Reading an antibody interface with PgeF

The starting design is an antibody Fv that sits on the peptidoglycan editing factor PgeF of Synechocystis sp. Its CDR-H3 reaches across several target loops, CDR-H2 rests against helical residues, and the light chain covers further loop surface. All structures and binding effects here, however plausible, are computed rather than measured.

Target: MTMGDDLWGWQNINGSPYLTCALLAPWPHAFFTRAFYPQLPEQLITYLDPQGKAFRVKQVHGDVTLTATEIGQTPLAPDSTHPPADGIISDAPHQGVWVASADCTPVLIGDLIGKRVAAIHAGWRGTKARIVPKTIDKFLALGSELKDLRVALGPAIAGEVYQVDPWVALEVGQSVQAVQKLATEEQQWDHLSTMVNPPVLPDAEPEKYRLDVRRINQLQLLELGFAQEQIAVAPHCTFQMEELFFSYRRTHTKEVQWSGIVSY

Starting design: VH: QVQLVESGGGVVQPGRSLRLSCAASGFTFSSYTMNWVRQAPGKGLEWVAIIWWDGSQKLYADSVKGRFTISRDNSKNTLYLQMNGLRAEDTAVYYCARDRGYPQETNWFDIWGQGTLVTVSS VL: EIVLTQSPDFQSVTPKEKVTITCRASQSISSWLHWYQQKPDQSPKLLIKYASKSFSGVPSRFSGSGSGTDFTLTINSLEAEDAAAYYCHQSYSLPLTFGPGTKVDIK

In silico complex, binder last:
Amino acid sequence: MTMGDDLWGWQNINGSPYLTCALLAPWPHAFFTRAFYPQLPEQLITYLDPQGKAFRVKQVHGDVTLTATEIGQTPLAPDSTHPPADGIISDAPHQGVWVASADCTPVLIGDLIGKRVAAIHAGWRGTKARIVPKTIDKFLALGSELKDLRVALGPAIAGEVYQVDPWVALEVGQSVQAVQKLATEEQQWDHLSTMVNPPVLPDAEPEKYRLDVRRINQLQLLELGFAQEQIAVAPHCTFQMEELFFSYRRTHTKEVQWSGIVSY
Amino acid sequence: QVQLVESGGGVVQPGRSLRLSCAASGFTFSSYTMNWVRQAPGKGLEWVAIIWWDGSQKLYADSVKGRFTISRDNSKNTLYLQMNGLRAEDTAVYYCARDRGYPQETNWFDIWGQGTLVTVSS
Amino acid sequence: EIVLTQSPDFQSVTPKEKVTITCRASQSISSWLHWYQQKPDQSPKLLIKYASKSFSGVPSRFSGSGSGTDFTLTINSLEAEDAAAYYCHQSYSLPLTFGPGTKVDIK
């Protein structure tokens, strides 16, 4: 969305660029680029809060979000030093919550009044399972109010280049309640492809579609009652911007960039 | 017990086709990415193909692209390899292997089948 | 495509002695390197995962080390049942690749 471009600012540490969002200005935060590889959240947090503690999870493309306290109480994922989840909510000051991405959407959330922050890893599976709405529900259950939340959807693979099978496009699209409620799949396809800024685009290859996962997450948030001014969507494509981001779709290698936000 | 069992190997003439099966038991098959690996007689291991746990993505070694098709039926706990246009150099024992990578990762292979022999001979 | 090479191709070793097998990658693969043992007429079995982590049930005489491009499998005191072929495998990137193997025999 071109109106969202004014919200996004490039910052620099020793020649290495990273991205910040104006909606999240009250909190130390960053969508780091590939230039920070191979640094991990435990090192990266020192750029944001030298006294902060980094929290991360073993991302499994699911729909679970844990508080920082719950991370300590959750059994570790097999062959990992972290519990399985795809989102983290802070529950004390000076907690950095982090997610890794290489095409999936990193989502950062701040609560202006409740002080809680979150980081979410939203790929197409987590988006289908509504991880972002489930995390918002968890904010509300912890005492947050919707009007106080600010959400940034960070750099990810763009819809214009994210080729998927038809069933992926449809099933992720059905995670939007307005689509789910339509009586037939024909109506659902029509709605997904013809609305303003459609999340499903045609592909030149037969029996393929293109899916805008950030747009689907935006639609889910709008249906929850967010005002457009509470949501920023990064225009940056991890696949197309090779000099700045790793992309799993592009290279099929293990490298990721990190995005994080620190509570105060 | 966790088990993978290949079947469908045999002796065939060049240019013919075979379909291999790999039956999985003792674990949640639909949670795991699967691979085919082959080994020519007296030779080393060669990776052939991979398919994601949900079938959403498939990749092939250059030596088999356009001729082989990997697939899976999660309702039957079965992995398949359709081999078309077989050549003498495709003669090998074919193994299926369970990948321990998390979704959209590749990692080590912790469970291998016993293998099924494919011989391509005129 | 990442090429893995192994050295030596073949080793004949006296029982109780140390065996060292090396694997070299054509580019950095961090620690995404795994080791397999294949005994005659058997399927491969995982020994070492992620360069240095022993798989469940693997005898303590087997160990792995290295990162980047250079990796080592060590058998500290060779036993008769260790006569086998040994393969390295990279899972860093697709296409996945194996080393050509090292055959270890008892002298």

Binder residues carry H: or L: for the heavy or light chain and are numbered sequentially along each; residues without a prefix belong to PgeF. Three salt bridges span the interface: H:D54 to R125, H:E105 to K58, and L:K49 to D79. H:W108 also lies against D79, while K254 is surrounded by H:T106, L:W32, L:S91 and L:Y92. This design is the first incumbent, the best so far, on which each variant is built and against which it is judged.

Q: What is the expected binding outcome of H:Y102F/H:E105Y?

A: Predicted binding is greatly diminished. In the incumbent, H:Y102 rests on K58, V60 and A77 and hydrogen-bonds to the P78 backbone, while H:E105 pairs with K58. The replacements remove a hydroxyl from one position and a negative charge from the other, and the variant has no reliable modelled pose. Either change could be responsible.

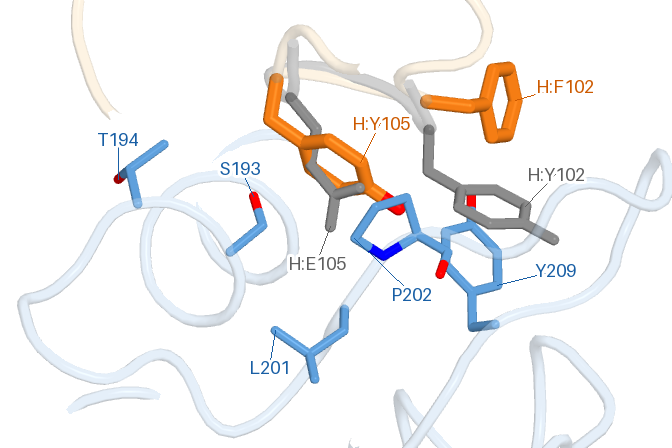
H:Y102F/H:E105Y with the old binder overlaid on the new pose, showing old side chains in gray, new ones in orange, and target residues S193, T194, L201, P202 and Y209 in blue. In every panel, a dashed line is a polar contact in that particular model; the text goes by what most predictions agree on, which may be fewer bonds.

Q: How does H:Y102W alter the interaction with the target?

A: It leaves the predicted interaction about the same. Tryptophan still lies against K58 and V60 and touches P78, though the hydrogen bond there disappears, as do the contact of H:P103 with H61 and the bond from L:S91 to K254. The larger ring may make up for these losses. The incumbent stays.

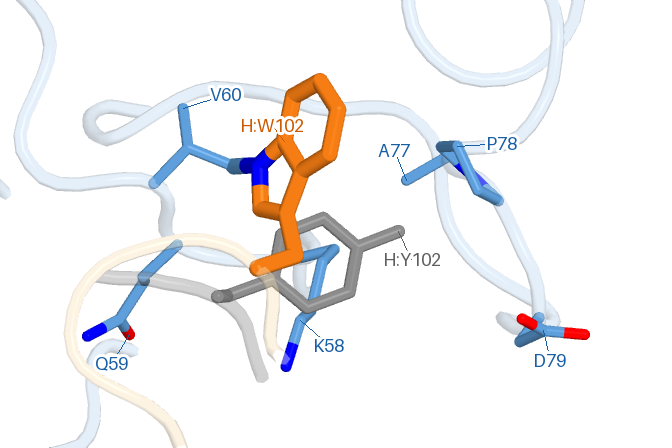
H:Y102W with target residues including K58, V60, A77 and P78.

Q: Does H:Q104R/L:Y92H retain, exceed or fall short of the incumbent's binding?

A: It is predicted to fall short. H:Q104 hydrogen-bonds to H61 in the incumbent, and L:Y92 lies along T253, K254 and E255, bonding to the last. The variant cannot be placed with confidence, so its contacts are unknown. A long cationic side chain near H61 or a smaller ring over K254 might fit poorly.

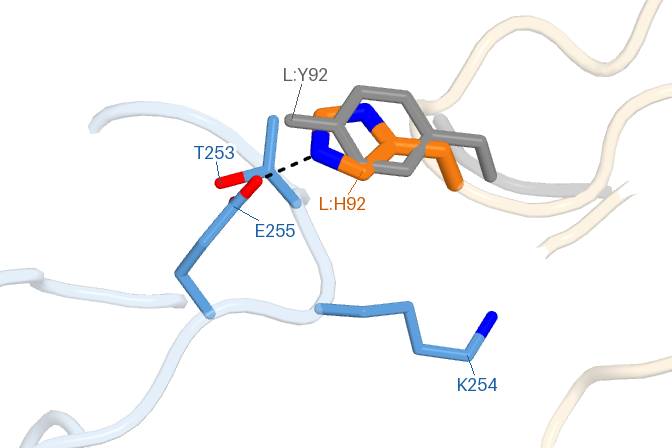
L:Y92H with target residues T253, K254 and E255.

Q: Is H:Q104E/L:Y92W something I'd regret ordering, binding-wise?

A: No, predicted binding improves greatly, and both replacements enter the incumbent. H:E104 still touches H61, and L:W92 lies against K254 and E255, although each position gives up its hydrogen bond. The broad indole may cover those long side chains better, and glutamate may suit a site with several basic residues. Neither replacement can be credited alone.

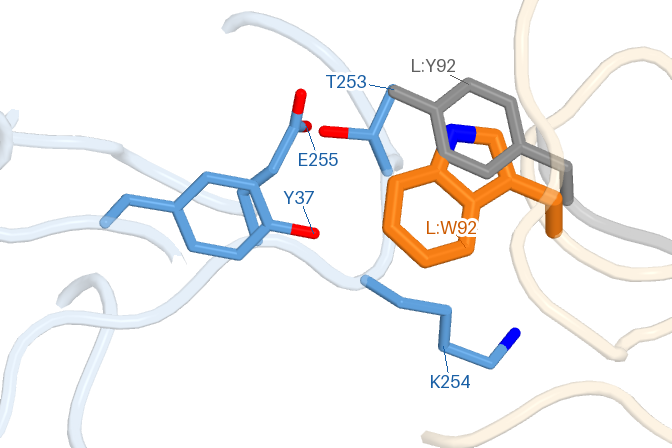
L:Y92W with target residues Y37, T253, K254 and E255.

Q: Where does H:W108N land relative to the incumbent?

A: Far below it in predicted binding. The tryptophan that lies against D79 becomes a small amide, and no dependable pose emerges. Asparagine is plausibly too short to fill the space the ring occupies.

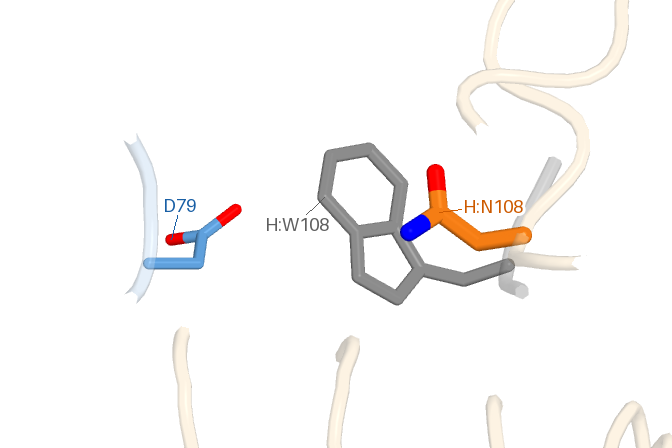
H:W108N with target residue D79.

Q: Is H:Y102H/L:W92Y deleterious to binding?

A: Yes, it is predicted to be strongly deleterious. H:Y102, which touches K58, V60, A77 and P78 and bonds to the P78 backbone, becomes a smaller, more polar ring. L:W92, over K254 and E255, reverts to tyrosine. Packing may suffer at both sites, but the pose is uncertain and the effects cannot be separated.

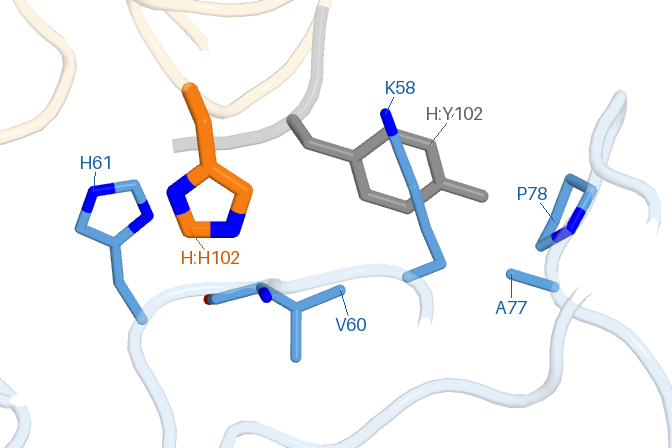
H:Y102H with target residues K58, V60, H61, A77 and P78.

Q: What binding outcome should we expect from H:W108Y?

A: Binding is expected to improve, and this variant becomes the incumbent. Tyrosine keeps a ring against D79 and adds a hydrogen bond to it, a likely source of the gain. L:Y50 also comes into contact with D79. Elsewhere, H:E104 shifts from H61 to Y248, and H:Y102 loses its bond to P78.

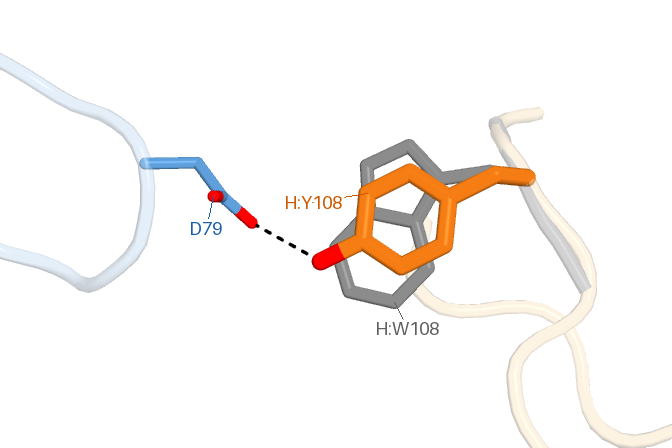
H:W108Y with target residue D79.

Q: What does H:Y108K do to the interaction?

A: The modelled interaction is greatly diminished, with no trustworthy pose. Lysine could in principle pair with D79, but it gives up the ring and hydroxyl that engage that residue. Together with the asparagine result, this suggests that aromatic shape matters more here than opposite charge.

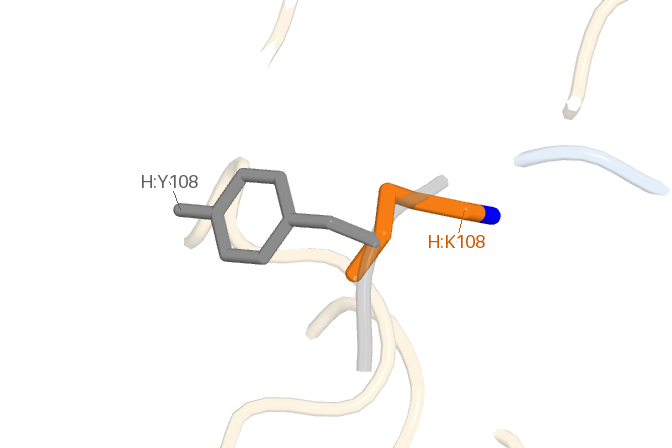
H:Y108K with the old binder overlaid on the new pose and no target residue near enough to draw.

Q: Does H:D54Q match, surpass or trail the incumbent?

A: It trails far behind in predicted binding. H:D54 forms a salt bridge with R125 and nestles against W124 and W167, whereas the longer, neutral glutamine only grazes W167. H:W52 and H:W53 also lose their packing against Y248 and R125, respectively. New backbone hydrogen bonds from H:W53, H:P103 and H:E104 apparently cannot replace the charge pair and close fit.

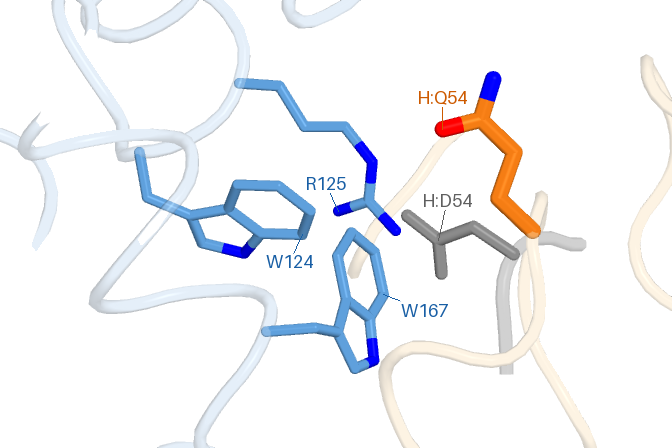
H:D54Q with target residues W124, R125 and W167.

Q: Would I regret ordering L:Y50F?

A: Not really; predicted binding is about unchanged, and the incumbent stays. Phenylalanine lies against D79 as tyrosine does, suggesting that this hydroxyl is dispensable. Some heavy-chain contacts rearrange, including a restored bond from H:Y102 to P78, without net benefit.

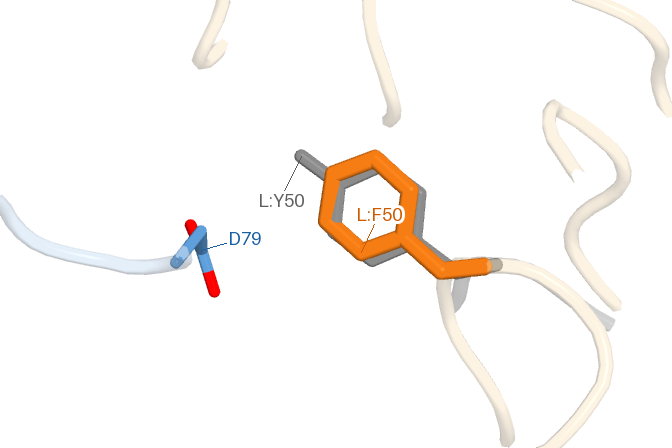
L:Y50F with target residue D79.

Q: Where does L:Y50H stand against the incumbent?

A: Above it in predicted binding, so it becomes the incumbent. Histidine touches D79 just as tyrosine does, and the contacts do not explain the gain. A smaller polar ring able to carry positive charge may simply suit an acidic neighbor.

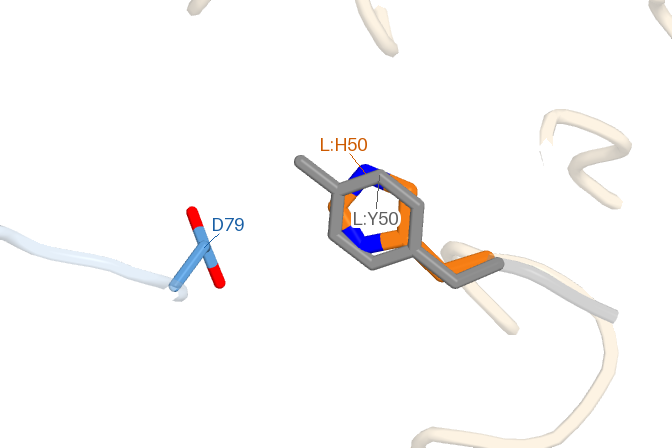
L:Y50H with target residue D79.

Q: Is H:W52E/H:E104F harmful to binding?

A: No, it is predicted to be neutral, and the incumbent stays. H:W52 by now only brushes R125 and Y248, while glutamate there forms a salt bridge with R125. H:F104 keeps the Y248 contact and adds H61. H:Q57 gains a hydrogen bond to Y248, but H:T106 loses one to K254. Gains and costs may cancel, so neither replacement is necessarily neutral alone.

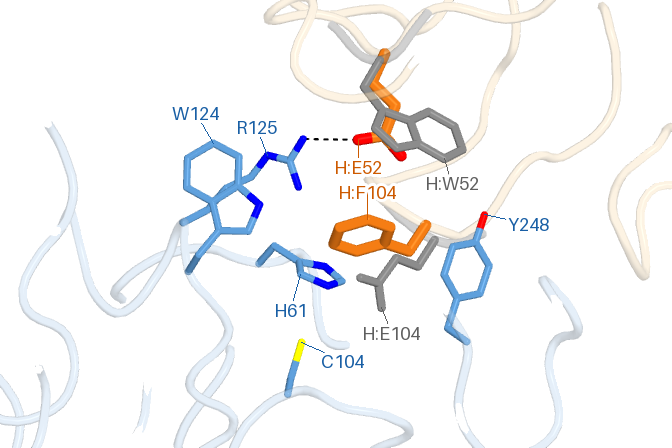
H:W52E/H:E104F with target residues H61, C104, W124, R125 and Y248.

Q: What is the expected effect of H:E105M on binding?

A: Predicted binding drops sharply, and the pose becomes unreliable. Methionine offers similar reach but cannot form glutamate's salt bridge with K58. That charge pair is probably important, which also fits the earlier variant containing H:E105Y.

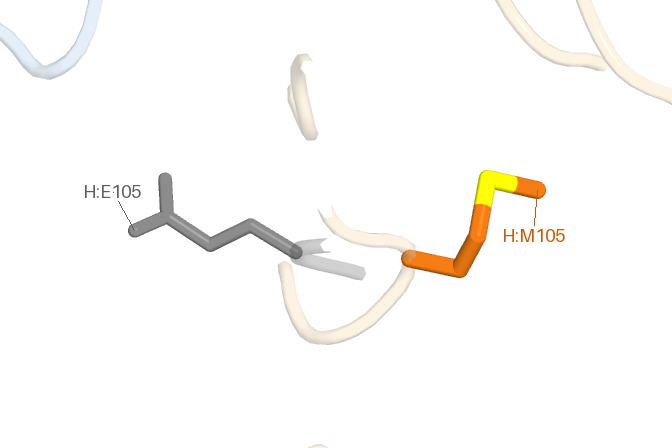
H:E105M with the old binder overlaid on the new pose and no target residue within drawing range.

Q: How does H:E104V change the interaction?

A: The computed interaction is much weaker. H:E104 rests against Y248, while the valine variant has no convincing placement. Glutamine and phenylalanine both appear here in variants with defined interfaces, so lost charge alone is an unlikely explanation. Short, beta-branched valine may lack reach or distort the loop.

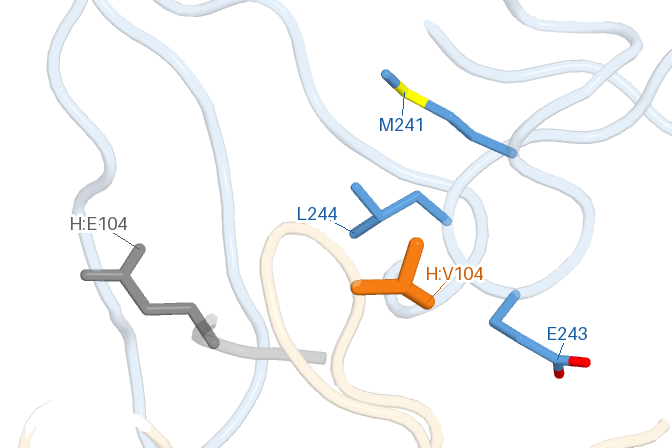
H:E104V with the old binder overlaid on the new pose, beside target residues M241, E243 and L244.

The best design overall carries H:Q104E/H:W108Y/L:Y50H/L:Y92W. It has a confidently modelled interface and is predicted to bind far better than the start.

Final design: VH: QVQLVESGGGVVQPGRSLRLSCAASGFTFSSYTMNWVRQAPGKGLEWVAIIWWDGSQKLYADSVKGRFTISRDNSKNTLYLQMNGLRAEDTAVYYCARDRGYPEETNYFDIWGQGTLVTVSS VL: EIVLTQSPDFQSVTPKEKVTITCRASQSISSWLHWYQQKPDQSPKLLIKHASKSFSGVPSRFSGSGSGTDFTLTINSLEAEDAAAYYCHQSWSLPLTFGPGTKVDIK

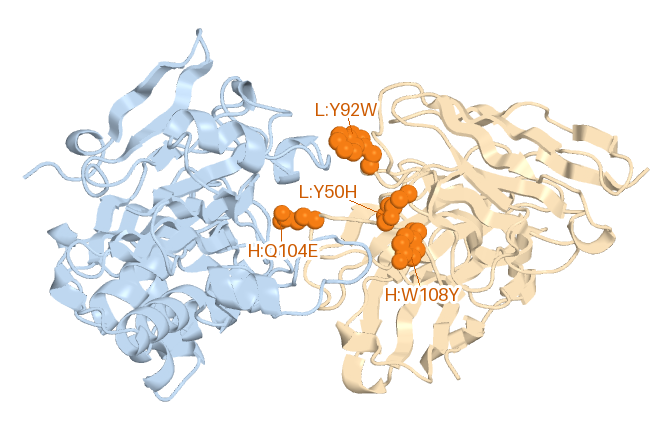
The whole final complex, with the target pale blue, the binder pale orange, and side chains that differ from the start as orange spheres.

Against PgeF, the predictions favor acidic side chains facing the target's basic ones: aspartate at H:54 for R125, and glutamate at H:105 for K58. Around D79, they favor a hydrogen-bonding tyrosine at H:108 and histidine at L:50, alongside the L:K49 salt bridge. H:102 suits a large aromatic, tyrosine or tryptophan, against K58 and V60. Tryptophan at L:92, over K254 and E255, is favored together with glutamate at H:104.

The predictions argue against neutralizing H:D54 or H:E105, giving up the ring at H:108 even for a positive charge, and placing valine at H:104. Histidine at H:102 or L:92, phenylalanine at H:102 and arginine at H:104 also warrant caution, though each appears only alongside another replacement.